Side-chain swaps in a minibinder against a bacterial Aha1-like protein

The target was a bacterial Activator of Hsp90 ATPase homologue 1/2-like C-terminal domain-containing protein: MKTQPQITVEATIDAPVEIVWKAWNTPADIMQWNAADPSWHCPSSKNDLRVNGKFSNRMEARDGSFGFDFEGTYQQVDLHEKISYTMADGREVSTLFSSKGDTTIITTTFDAETENDPEFQKQGWQAILSNFKKYVESAY

The starting design was a 67-residue minibinder: QNYAADSATGLTKEAIWLKGAIKRQKKLRLTLSVNMTEEQYDELVRVIEQTKRDLVEVKALYKEALA

Predicted complex (target, then binder):
């Protein structure tokens, strides 16, 4: 707990919160935006969006060289406001949805891991939010 | 599989693929590590190191094919 600083990233999405929430949580949408680089894809997504429910997103290199399952267990699910989950290694991730009429501010706060520079971790999550923003604003 | 028939060309193609795989694996480490558990991250590191060793082996075989 005391050895894991928290990092916060943010994006403003030009869409109402109902659209943003749907795109964030729907497996068919997750499979589109969670592949931030064309050499990677998310070939399957499962999402049991409830307290103690689990999500599992398969992440694979298209060339077959590596893959892993991105998973978490939900701790809080407040419709159109907040989602939080815990990864198997105990790190927590929390996402807030702030409605501003026709726009939504997404703020993700996560426990930093100890292996990588915090700035790289921040850039990783910022890239996820940026790709999500691009997807919602082009696909909806 | 066809190394005996055209071993230098096959080794060159394999080296190109291995170099690309290392690049893609390092990109995954940079961009998706926040979505990995520590165990998954360590496995990716091991895969990258194995891919580098495979490339070293392919380069050595290529030098032998040219000799």
């Amino acid at each position: 707990m005391k050895t894991q600083p928290q990092i916060t990233v943010e994006a403003t999405i030009d869409a109402p919160v109902e659209i943003v929430w749907k795109a964030w949580n729907t497996p068919a949408d997750i499979m589109q935006w969670n592949a931030a680089d064309p050499s990677w894809h998310c070939p399957s997504s499962k999402n049991d969006l409830r307290v103690n429910g689990k999500f599992s997103n398969r992440m694979e290199a298209r060339d077959g060289s590596f893959g892993f399952d991105f998973e978490g267990t939900y701790q809080q699910v407040d419709l159109h406001e907040k989602i939080s989950y815990t990864m198997a290694d105990g790190r927590e991730v929390s996402t807030l949805f702030s409605s501003k009429g026709d726009t939504t501010i997404i703020t993700t706060t996560f426990d930093a891991e100890t292996e990588n520079d915090p700035e790289f971790q921040k850039q990783g999550w910022q890239a996820i939010l940026s790709n999500f923003k691009k997807y919602v604003e082009s696909a909806y | 599989q066809n190394y005996a028939a055209d071993s230098a060309t096959g080794l060159t193609k394999e080296a190109i693929w291995l170099k690309g795989a290392i690049k893609r694996q390092k990109k995954l480490r940079l961009t998706l590590s926040v979505n990995m558990t520590e165990e998954q991250y360590d496995e990716l590191v091991r895969v990258i190191e194995q891919t580098k060793r495979d490339l070293v082996e392919v380069k050595a075989l290529y030098k032998e094919a040219l000799a």

The site on the target combined aromatic residues, including W40, F66, F68, F70 and W125, with polar ones such as D63, R91, E113, E115 and N116. The binder faced it with two helices and the loop between them. All structures and binding effects described here were computed, and none was measured.

Once L to A at position 30 was introduced, the predicted interaction persisted essentially unaltered. L30, in the binder's first helix, had rested against target F120, which alanine only grazed. That contact apparently contributed little, and L30 was kept.

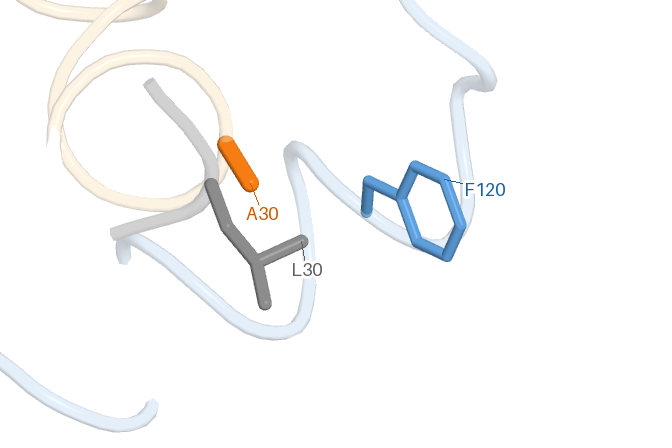
L to A at position 30 beside target F120, with the old side chain in gray, the new one in orange and target residues in blue. Dashes in these pictures mark polar contacts in a single prediction; the text goes by what most predictions agree on, which may be fewer bonds.

With V to Y at position 47 in place, the binder was expected to bind worse. V47, in the second helix, had lain against target F66, whereas the tyrosine variant could not be placed reliably. The ring may have been too large for the space, and V47 stayed.

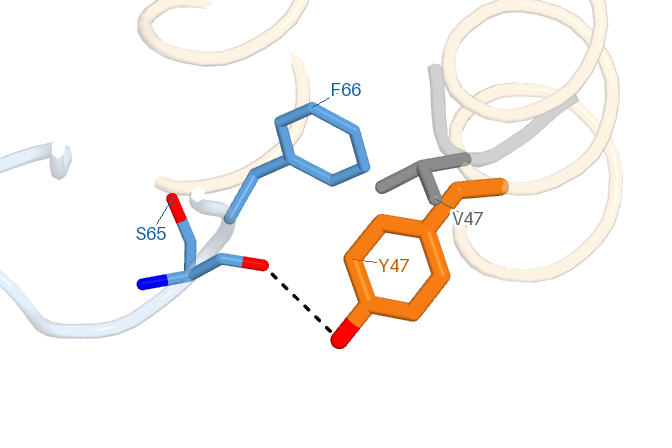
V to Y at position 47, with target S65 and F66.

For N to L at position 35, modelled binding improved. At the end of the first helix, N35 had touched target F68 and F70. Leucine kept both and also reached W125 and I128. A nonpolar side chain probably suited this hydrophobic pocket better than an amide, which gives up hydrogen bonds to water when buried. This variant became the best design so far.

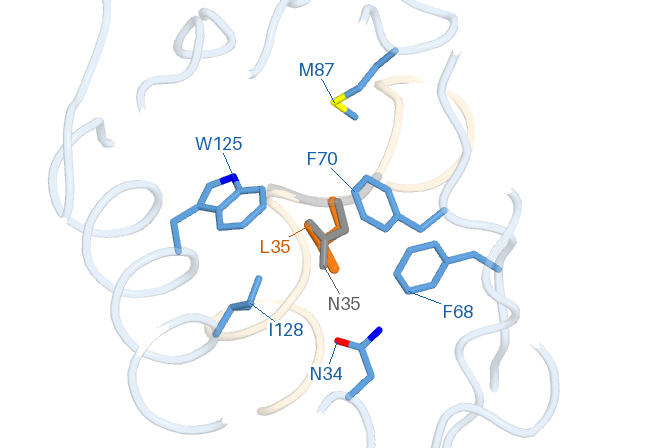
N to L at position 35, among target F68, F70, M87, W125 and I128.

When it came to L to W at position 28, predicted binding got better. This first-helix leucine had contacted target W40 and F66, while tryptophan lay against S39, W40 and A61. Elsewhere, binder Q25 lost target S65, L35 lost target W125, and the V34 backbone lost its hydrogen bond to target R91. The broad indole surface seemingly outweighed those losses, and W28 was carried forward.

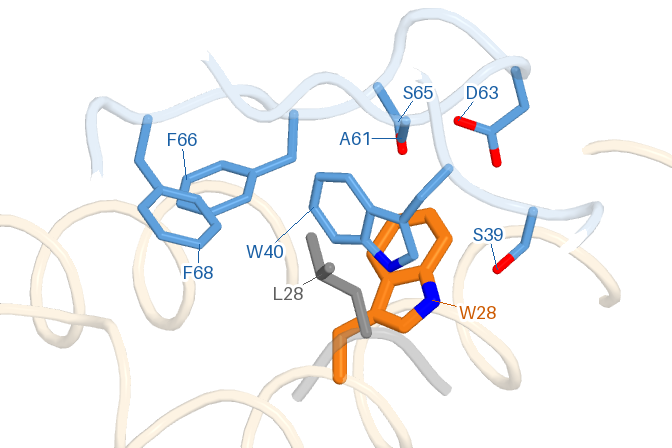
L to W at position 28, with target S39, W40, A61 and F66.

After S to D at position 33, the computed interaction weakened greatly. S33, in the first helix, had hydrogen-bonded to target E113 and N116, and the aspartate variant gave no dependable bound structure. A carboxylate there would probably be repelled by E113 and could not donate a hydrogen bond as the hydroxyl did. S33 stayed.

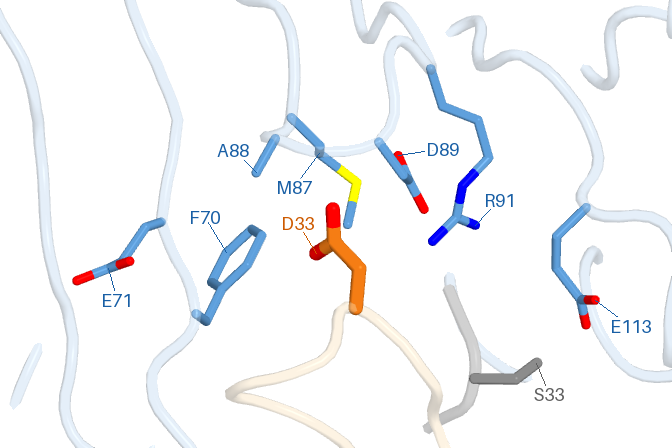
S to D at position 33, laid onto the earlier design's pose near target D89, R91 and E113.

Carrying R to P at position 24, the binder was predicted to bind far worse. R24 had formed a salt bridge with target D63, while the proline variant's placement was uncertain. Proline removed the charge and probably also distorted the first helix, since it lacks a backbone NH. The swap was dropped.

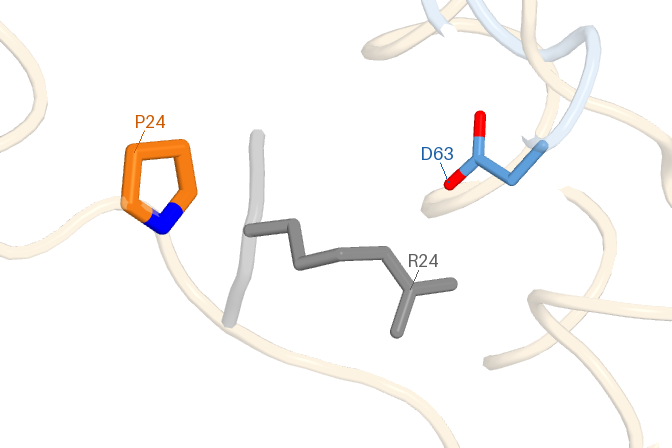
R to P at position 24, laid onto the earlier design's pose beside target D63.

On M to V at position 36, modelled binding suffered badly. Both versions of this loop residue touched target F68 and made a backbone hydrogen bond to target R91, and binder L32 and S33 even gained contacts. The contacts did not explain the drop, and M36 was retained.

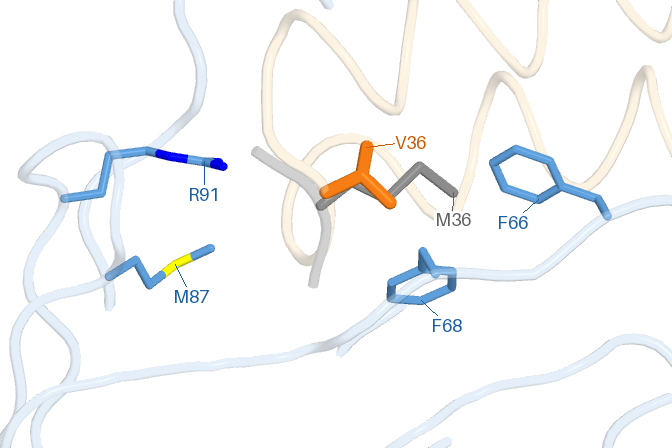
M to V at position 36, with target F66, F68, M87 and R91.

As for W to Q at position 28, predicted binding got worse. Glutamine kept target W40 but gave up S39 and A61. Binder V34 regained its bond to target R91 and L35 its contact with target W125, while binder E38 came close to the like-charged target E115. The result again suggested that a large ring was useful here, and W28 stayed.

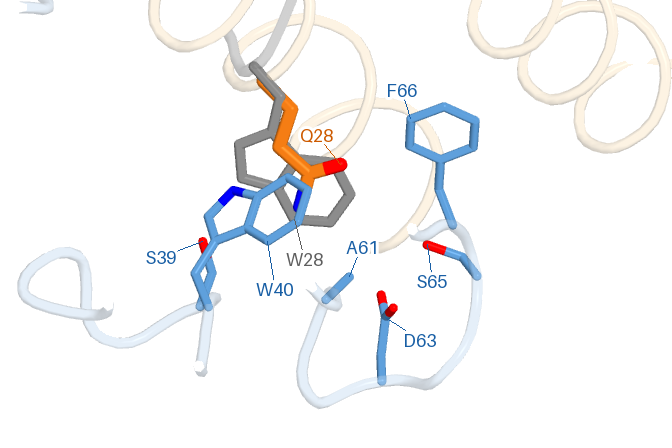
W to Q at position 28, with target S39, W40 and A61.

Once L to K at position 35 was introduced, the modelled interaction weakened sharply. Leucine had nestled against target F68, F70 and I128, and no trustworthy arrangement emerged with lysine. Burying a charge in that pocket was the likely cost, and L35 was kept.

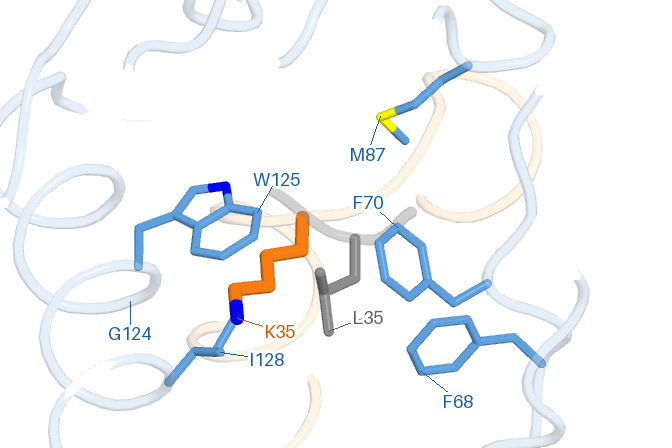
L to K at position 35, laid onto the earlier design's pose among target F68, F70, W125 and I128.

With S to N at position 33, the binder was expected to bind far worse. The hydrogen bonds to target E113 and N116 gave way to a backbone bond to R91 and contact with Q121, and binder R24 lost its packing against target D63. Even a neutral polar replacement seemed unable to reproduce serine's geometry, and it was discarded.

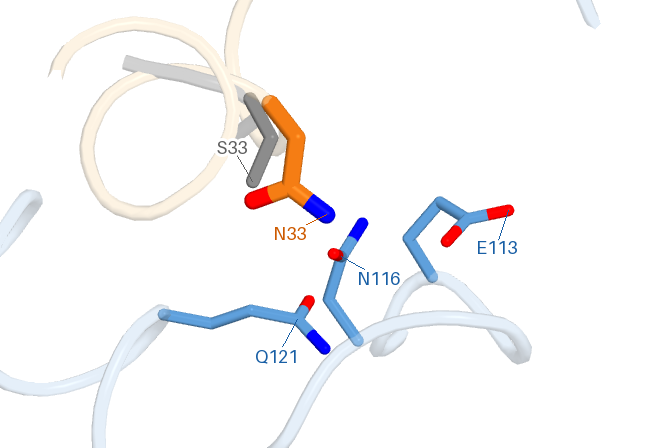
S to N at position 33, with target E113, N116 and Q121.

In the case of Q to R at position 40, computed binding suffered heavily. Q40, in the second helix, had leaned on target F68 and hydrogen-bonded to the backbone of D69. The arginine variant could not be positioned with confidence, so a poor fit of the longer, charged side chain was only a possibility. Q40 stayed.

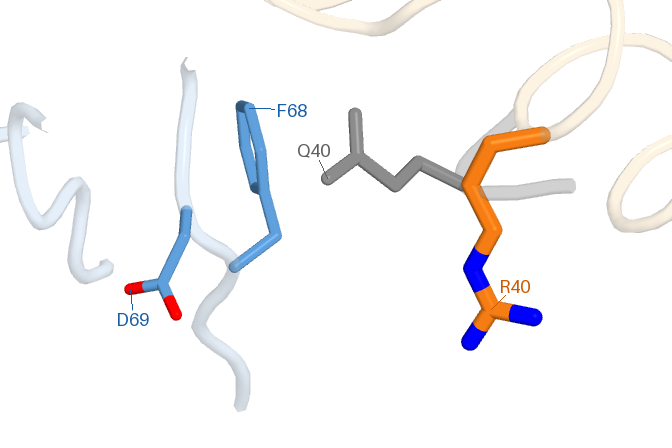
Q to R at position 40, with target F68 and D69.

When it came to A to R at position 21, predicted binding stayed about where it was. This first-helix alanine had scarcely reached target D63. Arginine formed a salt bridge with D63, hydrogen-bonded to its backbone and touched S65, but binder W17 and R24 lost their packing against D63. The gains and losses may have cancelled, and A21 was kept.

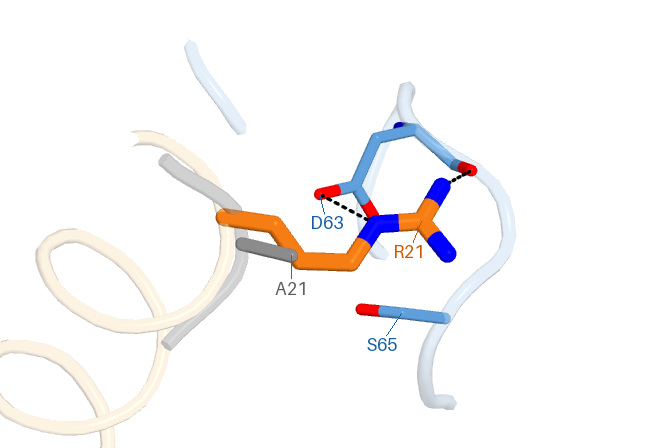
A to R at position 21, with target D63 and S65.

After V to G at position 34, the predicted interaction strengthened. Near the end of the first helix, valine had contacted target F110, Q121 and W125. Glycine instead made backbone hydrogen bonds to target R91 and W125, while binder S33 settled against target N116 and L35 regained target W125. Removing the side chain probably let the backbone sit closer. G34 joined L35 and W28 in the best design so far.

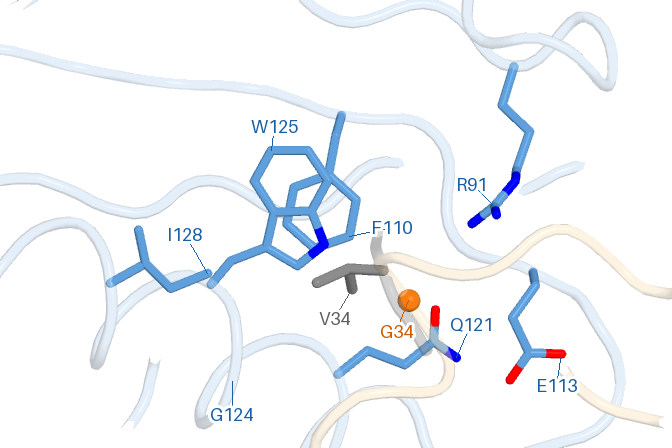
V to G at position 34, with target R91, F110, Q121 and W125.

With E to K at position 38 in place, the binder was expected to bind about the same. In the second helix, E38 had sat near the like charge of target E115, and lysine turned that into a salt bridge. Water may have screened the pair enough that its sign mattered little. E38 remained.

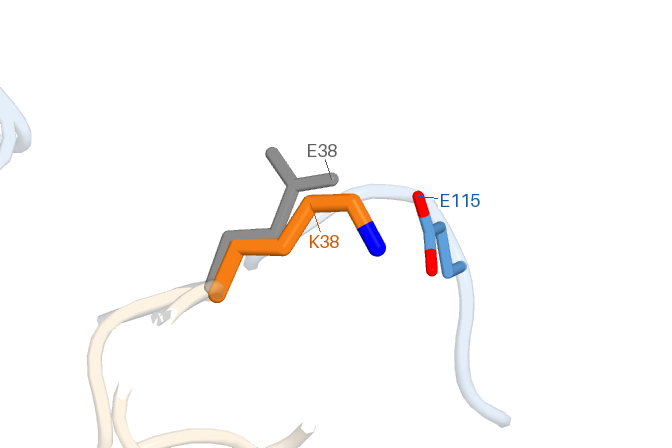
E to K at position 38, beside target E115.

For S to K at position 33, modelled binding suffered. Lysine touched target E113 and N116 but lacked serine's hydrogen bond to E113, and binder Y41 lost both its hydrogen bond and its packing with target N116. A complementary charge apparently could not make up for the added length, so S33 stayed.

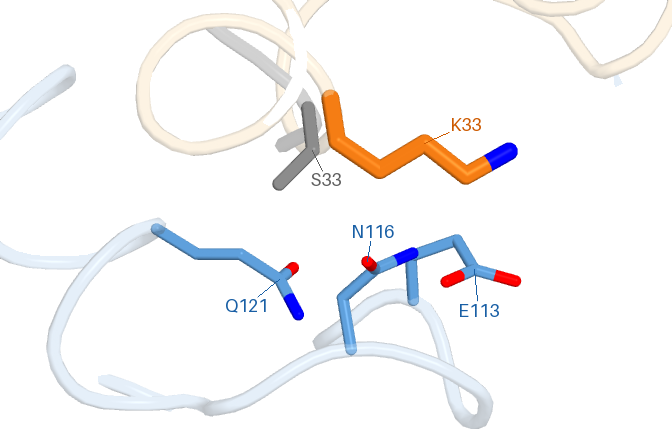
S to K at position 33, with target E113, N116 and Q121.

As for L to W at position 35, predicted binding got worse. Tryptophan met the same target residues as leucine, namely F68, F70, W125 and I128, so the contacts alone gave no reason. The indole may have overfilled the pocket, and L35 was retained.

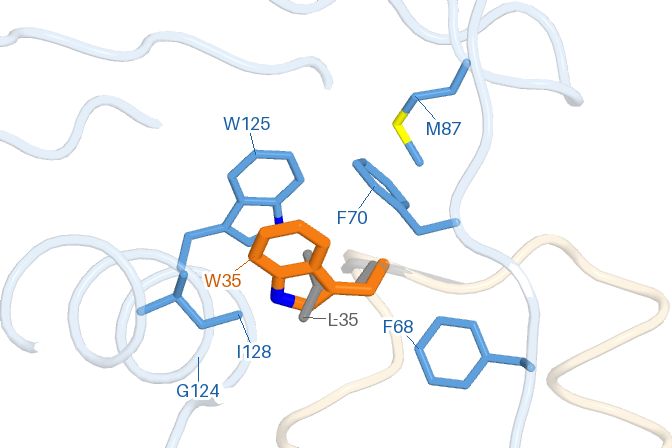
L to W at position 35, among target F68, F70, W125 and I128.

The best design overall carried W28, G34 and L35, and was predicted to bind far better than the start, with a confidently modelled interface: QNYAADSATGLTKEAIWLKGAIKRQKKWRLTLSGLMTEEQYDELVRVIEQTKRDLVEVKALYKEALA

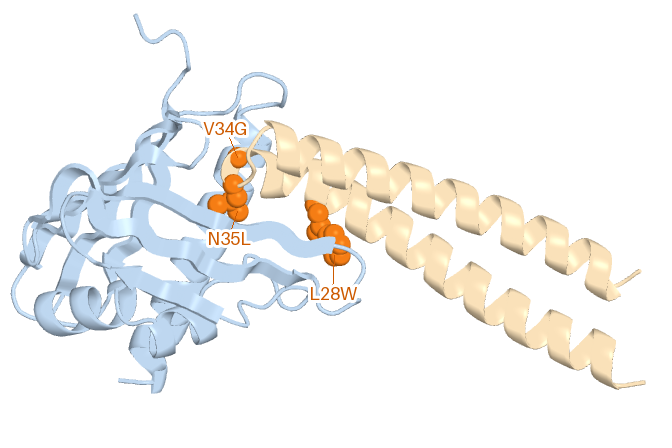
The final complex, with the target in pale blue, the binder in pale orange and the changes at positions 28, 34 and 35 as orange spheres.

The predictions favored a close fit where the binder's first helix ended. Leucine was preferred at position 35, in the pocket formed by target F68, F70, W125 and I128, over polar, charged or bulkier residues. Glycine suited position 34, with backbone bonds to target R91 and W125. Serine at 33, bonded to target E113, beat every replacement tried, and methionine at 36 far outranked valine. Farther out, the models favored tryptophan at 28 against target W40 and A61, arginine at 24 paired with target D63, and glutamine at 40 bonded to the backbone of target D69.

They argued against larger side chains at binder position 33, proline at 24, arginine at 40 and tyrosine at 47. New salt bridges from positions 21 and 38 brought no clear predicted gain, and shortening L30 cost little. In these models, the target rewarded well-sized hydrophobic side chains and backbone hydrogen bonds more than added charge pairs.